Interviewer: The target is an OmpR/PhoB-type domain-containing protein from a Gammaproteobacteria bacterium: MTQKEFDLALFMFRNIGRVVSRGHMLEMVWATSSKLNTRTVDTHMSRLRSKLAIDEQPLWRLSSIYRHGYRLERLEMQEQD

The starting binder is a nanobody: QVQLVESGGGLVQAGGSLRLSCAASGFTSDIVIMHWYRQAPGKEREWVAAISVVFGSPHYADSVKGRFTISRDNAKNTVYLQMNSLKPEDTAVYYCNVLAVDPRQESYEYWGQGTQVTVSS

The predicted pose of the binder on its target:
């Protein structure tokens, strides 16, 4: 995992449950203008999802919210009878 | 109540080794990342190493890569920093930092009091 991938993961955990825009992620993780190409965010999120196997984690979900950004959530386990 | 207790600091000669420990207790939230930071006199606090509790992956600053190893004991919520090949420039107060998340999607960051590491030539 690269340093940028780690920085992005840390940022997402610090913003758990919130939808974070691609522009905001560029400013906070890459320290750059929101006018730059947001494809960098999408590429890093794809790499992060793969390298951390986040879709295999039963208590975590990383969602892409169309036109709004990304959200990392902590899921509660449901009780079984 | 939440507590972070660092230990294992001390005085060591250059080329020597130390093992720092940080014991985390009283957490009702999920610990997601445990960090080590350090602060030398007159400098800003700098990140040293981290381990993701959720994913188990260690990460290091370039200045310590290959010399320091972060690890954790899952059973005790304890993180360790094995510091080898120590240099005088590693002299600092070392701080444990924990990022935790509760079920209501709130994140919390906790700091220990620090442990002094002094590396003499």
């Amino acid at each position: 995992m690269t340093q940028k991938e780690f920085d992005l993961a840390l940022f997402m955990f610090r913003n758990i449950g919130r939808v974070v825009s691609r522009g905001h992620m560029l400013e906070m993780v890459w320290a750059t203008s929101s006018k730059l190409n947001t494809r960098t965010v999408d590429t890093h999120m794809s790499r992060l999802r793969s390298k951390l196997a986040i879709d295999e984690q039963p208590l975590w979900r990383l969602s892409s919210i169309y036109r709004h950004g990304y959200r990392l959530e902590r899921l509660e386990m449901q009780e079984q009878d | 109540q939440v507590q972070l207790v660092e230990s294992g600091g001390g005085l060591v000669q250059a080329g020597g080794s130390l093992r720092l420990s940080c014991a985390a207790s009283g957490f009702t939230s999920d610990i997601v990342i445990m960090h080590w930071y350090r602060q030398a006199p007159g400098k800003e606090r700098e990140w040293v190493a981290a381990i993701s509790v959720v994913f188990g992956s260690p990460h290091y600053a370039d200045s310590v890569k290959g010399r320091f190893t972060i690890s954790r004991d899952n059973a005790k919520n304890t993180v360790y920093l094995q510091m080898n090949s120590l240099k005088p420039e590693d002299t600092a107060v070392y701080y444990c930092n924990v990022l935790a998340v509760d079920p209501r999607q709130e994140s919390y960051e906790y700091w220990g009091q620090g442990t002094q590491v002094t590396v003499s030539s």

Where do they meet?

Designer: The nanobody covers a largely hydrophobic, helical patch around the target's Phe6, Leu10 and Phe13, bordered by Trp60, Arg14 and Arg74. Numbering runs sequentially along each chain, without an antibody scheme. The structures and binding effects here may be plausible, but all are computed and none measured.

Interviewer: Each variant is compared with the incumbent, the best design so far. What about S52F, at a CDR2 serine with no lasting target contact?

Designer: Predicted affinity rises sharply, and this becomes the incumbent. The new ring reaches the target's Met1, Phe6, Ala9, Phe13 and Leu52. It probably fills a hydrophobic hollow that serine is too small and polar to use.

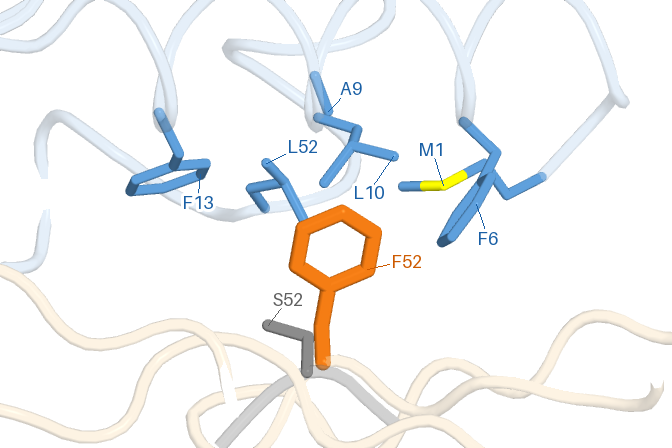
S52F beside the target's Phe6, Ala9, Phe13 and Leu52, with the old side chain gray, the new one orange and target residues blue. Only one of the repeated predictions is pictured each time, with dashes for its possible hydrogen bonds; the text follows the consensus of the predictions, so the two can differ.

Interviewer: And I33L, F52W and S107R together? Besides Phe52's contacts, CDR1's Ile33 touches the target's Leu10, and CDR3's Ser107 touches its Arg14 and hydrogen-bonds to that backbone.

Designer: The predicted effect is negative. Leu33 meets the target's Phe6 instead, and Trp52 gains Leu10 but loses Met1 and Leu52, while Arg107 keeps serine's contacts. Tryptophan may be too bulky for the hollow, though no single mutation can be blamed.

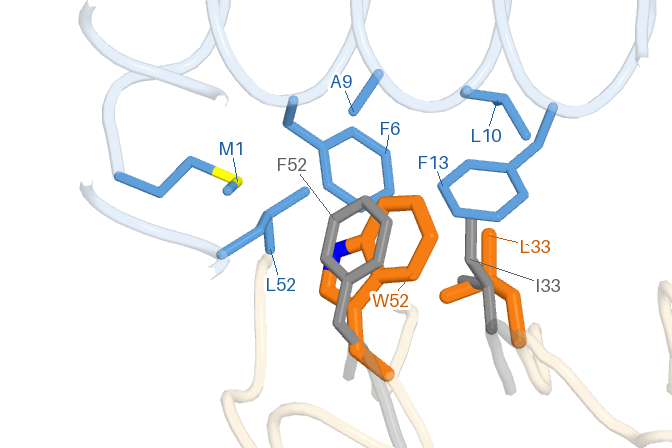
F52W and I33L with the target's Met1, Phe6, Leu10, Phe13 and Leu52.

Interviewer: E106Q removes a charge from a CDR3 residue that only grazes the target's Ile16. Does that matter?

Designer: Predicted affinity is essentially unchanged, so glutamate stays. Glutamine is just as peripheral, which suggests the charge contributes little in this design.

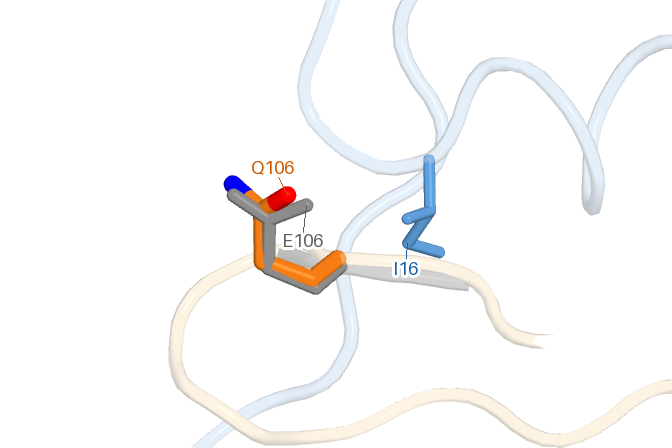
E106Q near the target's Ile16.

Interviewer: Its neighbor Gln105 touches the target's Ile16, Gly17 and Glu73, and hydrogen-bonds to the backbone of Arg74. How does Q105F fare?

Designer: It is expected to be a weaker binder. Phenylalanine lies against the target's Ile16, Arg74 and Glu76, but its ring cannot supply that hydrogen bond. The binder's Ile33 and His35 also lose the target's Leu10. This partly charged edge may suit a polar amide better.

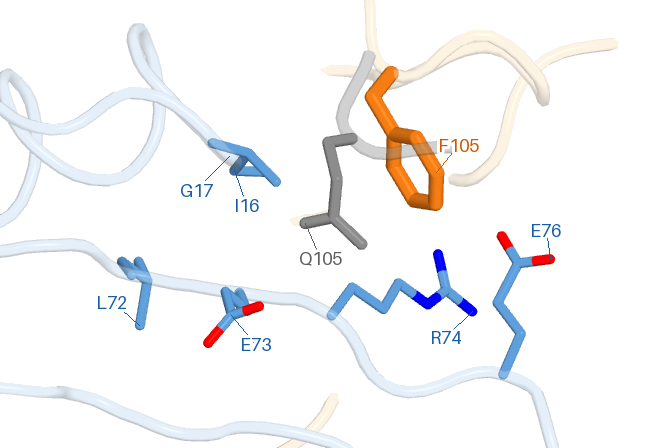
Q105F with the target's Ile16, Gly17, Glu73, Arg74 and Glu76.

Interviewer: What of D102E, lengthening a CDR3 aspartate that hardly reaches the target's Arg74?

Designer: Predicted affinity falls. Glutamate makes no better contact, while the binder's Pro103 loses the target's Arg74 and Glu76, and Ser107 sits less closely against Arg14. Perhaps the shorter aspartate helps shape the loop.

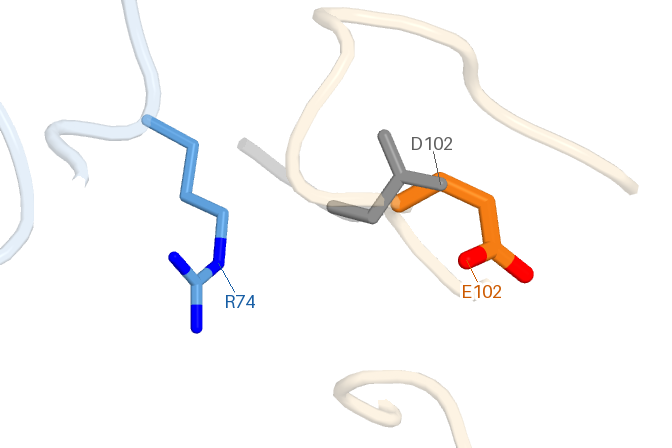
D102E near the target's Arg74.

Interviewer: S107H changes the binder's serine alone, where it touches the target's Arg14 and bonds to its backbone. What happens?

Designer: The predicted effect is neutral, and the incumbent stands. Histidine keeps both interactions, so there seems to be room for a larger residue but no reward for this one.

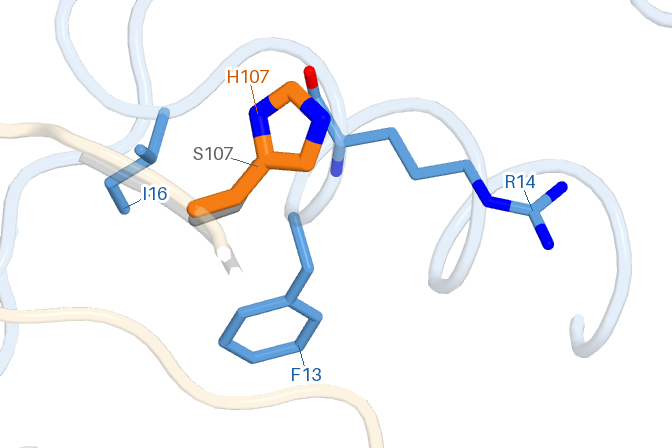
S107H with the target's Phe13, Arg14 and Ile16.

Interviewer: Then P58I, at a CDR2 proline that makes no regular contact with the target?

Designer: This variant is expected to be a stronger binder and becomes the incumbent. Ile58 makes no regular contact either, but its surroundings shift. The binder's framework Trp47 gains the target's Met1 and a backbone hydrogen bond to Gln3, and Ile33 trades Leu10 for Phe13. The binder's Phe52 and His59 lose interactions with Met1. Removing proline's backbone constraint may let the nanobody settle differently, though the contacts alone don't explain the gain.

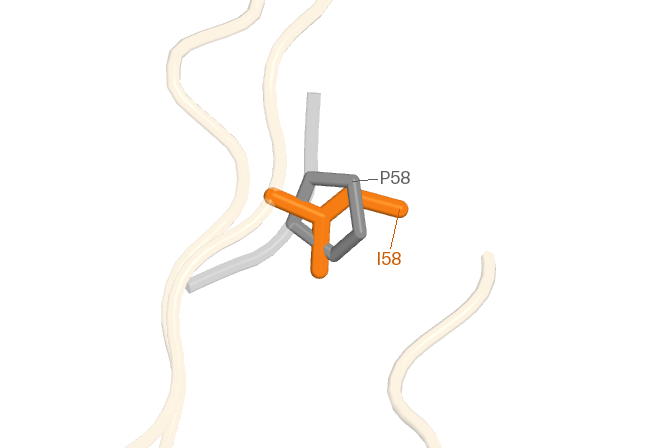
P58I, with the earlier binder overlaid on the new pose and no target residue near enough to draw.

Interviewer: In CDR3, Leu99 rests against the target's Phe13. What does L99F do?

Designer: Predicted affinity holds about level, and leucine remains. The ring adds the target's Leu10 and Arg14, but the binder's Ser107 loses its hydrogen bond to Arg14's backbone. Those changes may cancel out.

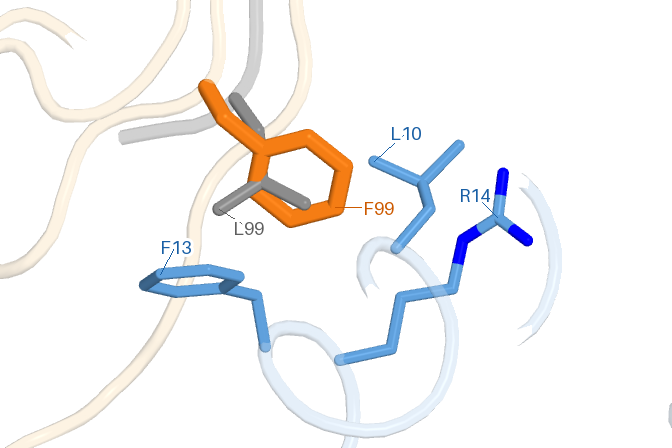
L99F with the target's Leu10, Phe13 and Arg14.

Interviewer: Consider F55L, S107F and E109S. CDR2's Phe55 touches the target's Phe13, Leu52, Ile54, Gln57 and Trp60. In CDR3, Ser107 bonds to the target's Arg14 backbone, and Glu109 forms a salt bridge with that arginine. What is the result?

Designer: Together they have a neutral predicted effect and are not kept. Leu55 retains all of phenylalanine's partners, suggesting that another sizeable hydrophobic residue can serve. Phe107 touches the target's Arg14 and Ile16 without the hydrogen bond. Ser109 gives up the salt bridge, and the binder's Asp30 loses its own to Arg74. New backbone hydrogen bonds, from the binder's Val54 to Trp60 and its Asp62 to Met1, may compensate.

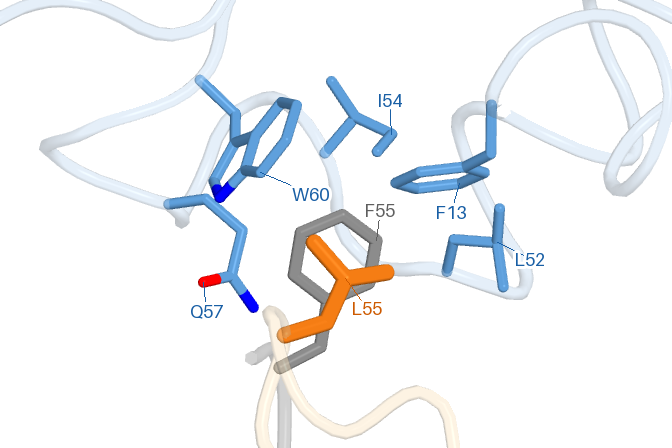
F55L with the target's Phe13, Leu52, Ile54, Gln57 and Trp60.

Interviewer: How about F55D, V101P and S107A? Phe55 and Ser107 start with those same contacts, and CDR3's Val101 touches the target's Ile16.

Designer: The predicted effect is strongly negative. No reliable binding pose emerges, so there are no new contacts to describe. A charge among Phe55's mostly hydrophobic partners is a plausible cause, but proline could also distort CDR3, and alanine removes a hydroxyl. Their effects can't be separated.

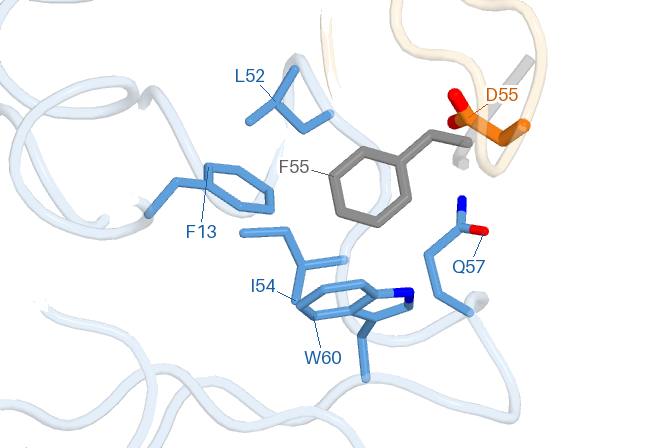
F55D, with the variant overlaid on the earlier design's pose, beside the target's Phe13, Leu52, Ile54, Gln57 and Trp60.

Interviewer: Take D30E, V101F and P103T. CDR1's Asp30 forms a salt bridge with the target's Arg74, Val101 touches its Ile16, and Pro103 now has no consistent partner. How do they do?

Designer: Predicted affinity rises, and all three enter the incumbent. Glu30 keeps the salt bridge, Phe101 stays against Ile16, and Thr103 remains without a partner. The binder's Val54 gains the target's Phe13, Ser107 moves its hydrogen bond from Arg14's backbone to Phe13's, and Gln105 loses its bond to Arg74. Broader coverage of Ile16 or a more adaptable loop might help, but the credit belongs to the set.

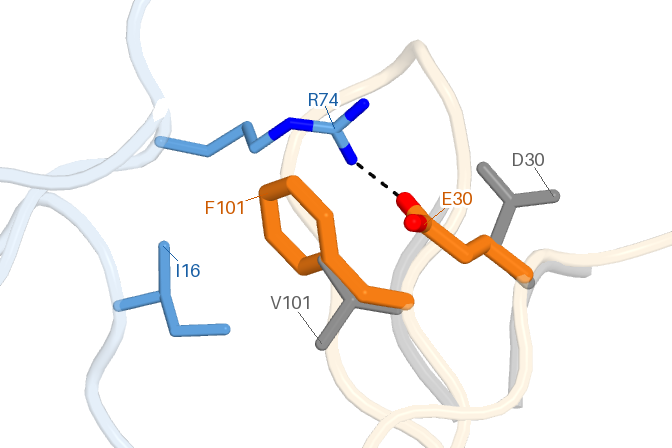
V101F and D30E with the target's Ile16 and Arg74.

Interviewer: The binder's Phe52 now contacts the target's Phe6, Ala9, Phe13 and Leu52. What follows from F52N?

Designer: A much weaker binder is expected, and no pose is predicted with any certainty. Asparagine, like the original serine, is small and polar, so it probably leaves the hydrophobic hollow unfilled.

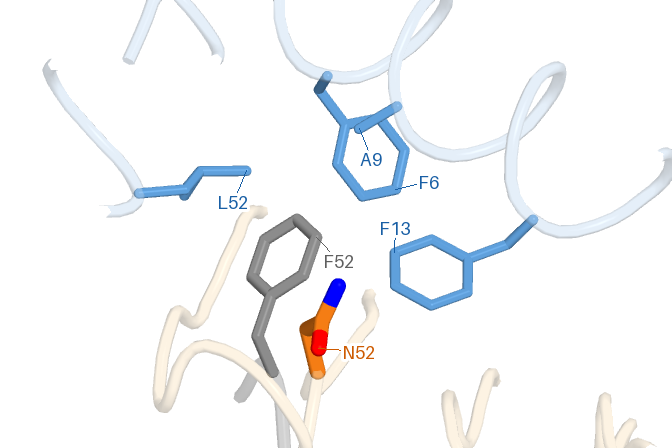
F52N with the target's Phe6, Ala9, Phe13 and Leu52.

Interviewer: And E109D, shortening the binder's glutamate that lies against the target's Arg14 and pairs with its charge?

Designer: Predicted affinity hardly moves, so glutamate stays. Aspartate preserves the salt bridge with less close contact, and the binder's Leu99 now reaches Arg14. Either acid appears to span the gap.

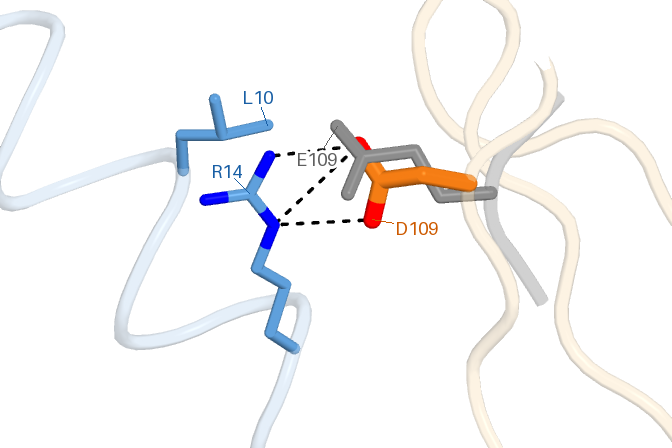
E109D with the target's Leu10 and Arg14.

Interviewer: CDR2's Ala50 sits against the target's Phe6. What does A50T bring?

Designer: Predicted affinity falls steeply. Threonine still touches Phe6, but the binder's His35 loses that ring, and Trp47 loses both the target's Met1 and the hydrogen bond to Gln3. Despite some new contacts elsewhere, the branched side chain seems to crowd a tight spot.

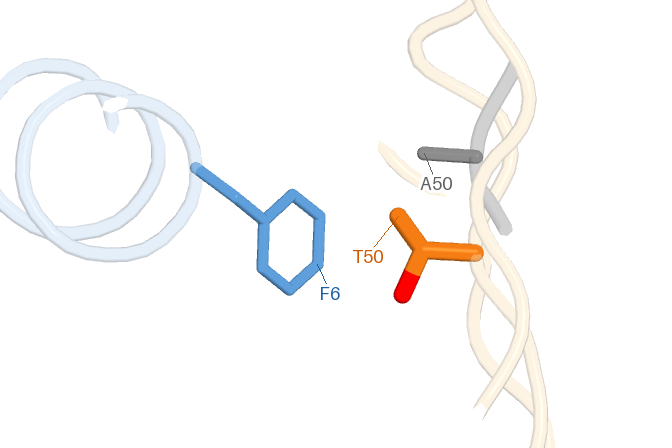
A50T with the target's Phe6.

Interviewer: What about L99V, trimming the binder's leucine that contacts the target's Phe13?

Designer: The predicted effect is negligible, and the incumbent is retained. Valine only brushes the target's Leu10 and Phe13. With leucine, phenylalanine and valine faring alike, close packing here appears to count for little.

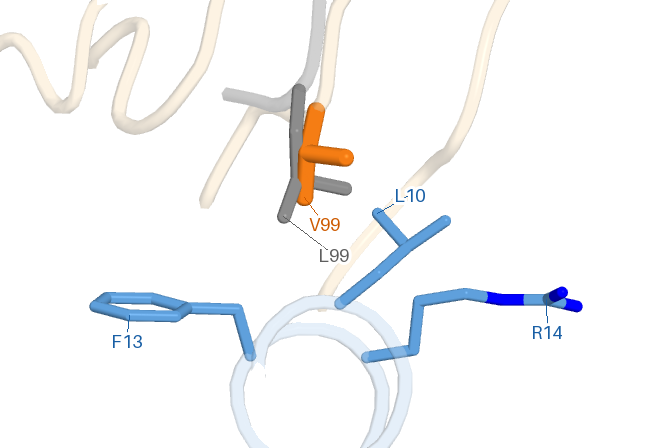
L99V with the target's Leu10, Phe13 and Arg14.

Interviewer: CDR1's Val32 also touches the target's Phe13. How does V32L compare?

Designer: It is expected to bind about as well and is not adopted. Leucine extends to the target's Trp60, while the binder's Ser107 loses contact with Arg14. The added reach apparently brings no net benefit.

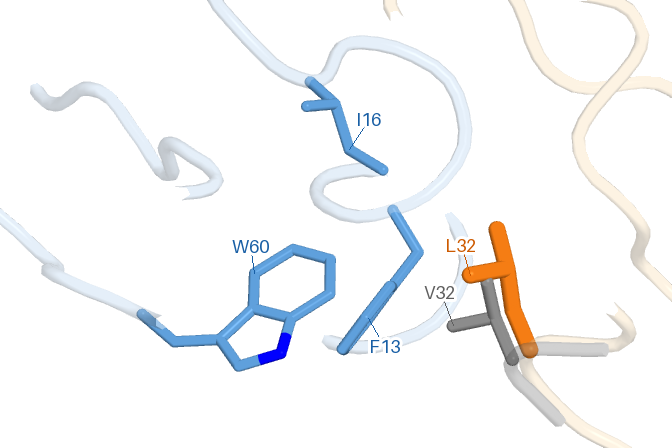
V32L with the target's Phe13, Ile16 and Trp60.

Interviewer: And A50F, placing a ring where the binder's alanine meets the target's Phe6?

Designer: The predicted effect is large and negative. Phe50 touches the target's Met1 and Phe6, but the binder's Phe52 loses Phe6 and Ala9, and His35 loses Leu10. As with threonine, extra bulk probably pushes neighboring residues off their partners.

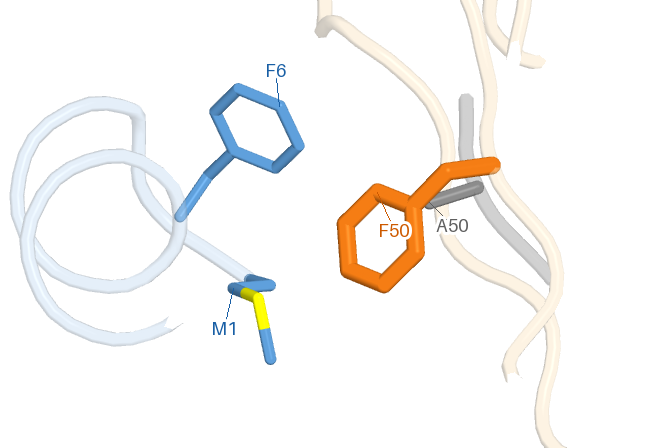
A50F with the target's Met1 and Phe6.

Interviewer: Which design comes out best?

Designer: The one carrying D30E, S52F, P58I, V101F and P103T. It is expected to be a much stronger binder than the start, and its interface is predicted with confidence. Its sequence is: QVQLVESGGGLVQAGGSLRLSCAASGFTSEIVIMHWYRQAPGKEREWVAAIFVVFGSIHYADSVKGRFTISRDNAKNTVYLQMNSLKPEDTAVYYCNVLAFDTRQESYEYWGQGTQVTVSS

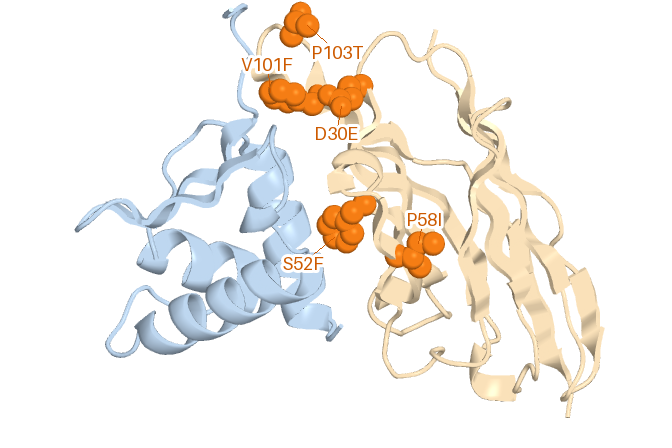
The final complex, with the target pale blue, the binder pale orange and side chains that differ from the start as orange spheres.

Interviewer: So what does this target want from a binder?

Designer: The predictions favor hydrophobic coverage of its Phe6 and Phe13. On the binder, that means phenylalanine at 52, a small alanine at 50, and a sizeable hydrophobic residue at 55 reaching toward the target's Leu52 and Trp60. The binder's Trp47 and His35 flank Phe6, and isoleucine is preferred to proline at 58, apparently indirectly.

At the rim, the favored design has acids at 30 and 109 facing the target's Arg74 and Arg14, though neither salt bridge is shown to be essential. Phe101 covers the target's Ile16, but its value is known only alongside Glu30 and Thr103. Binder positions 32, 99, 106 and 107 tolerate some change.

The predictions argue against extra bulk at 50, small polar residues at 52, phenylalanine at 105, glutamate at 102 and, less certainly, a charge at 55.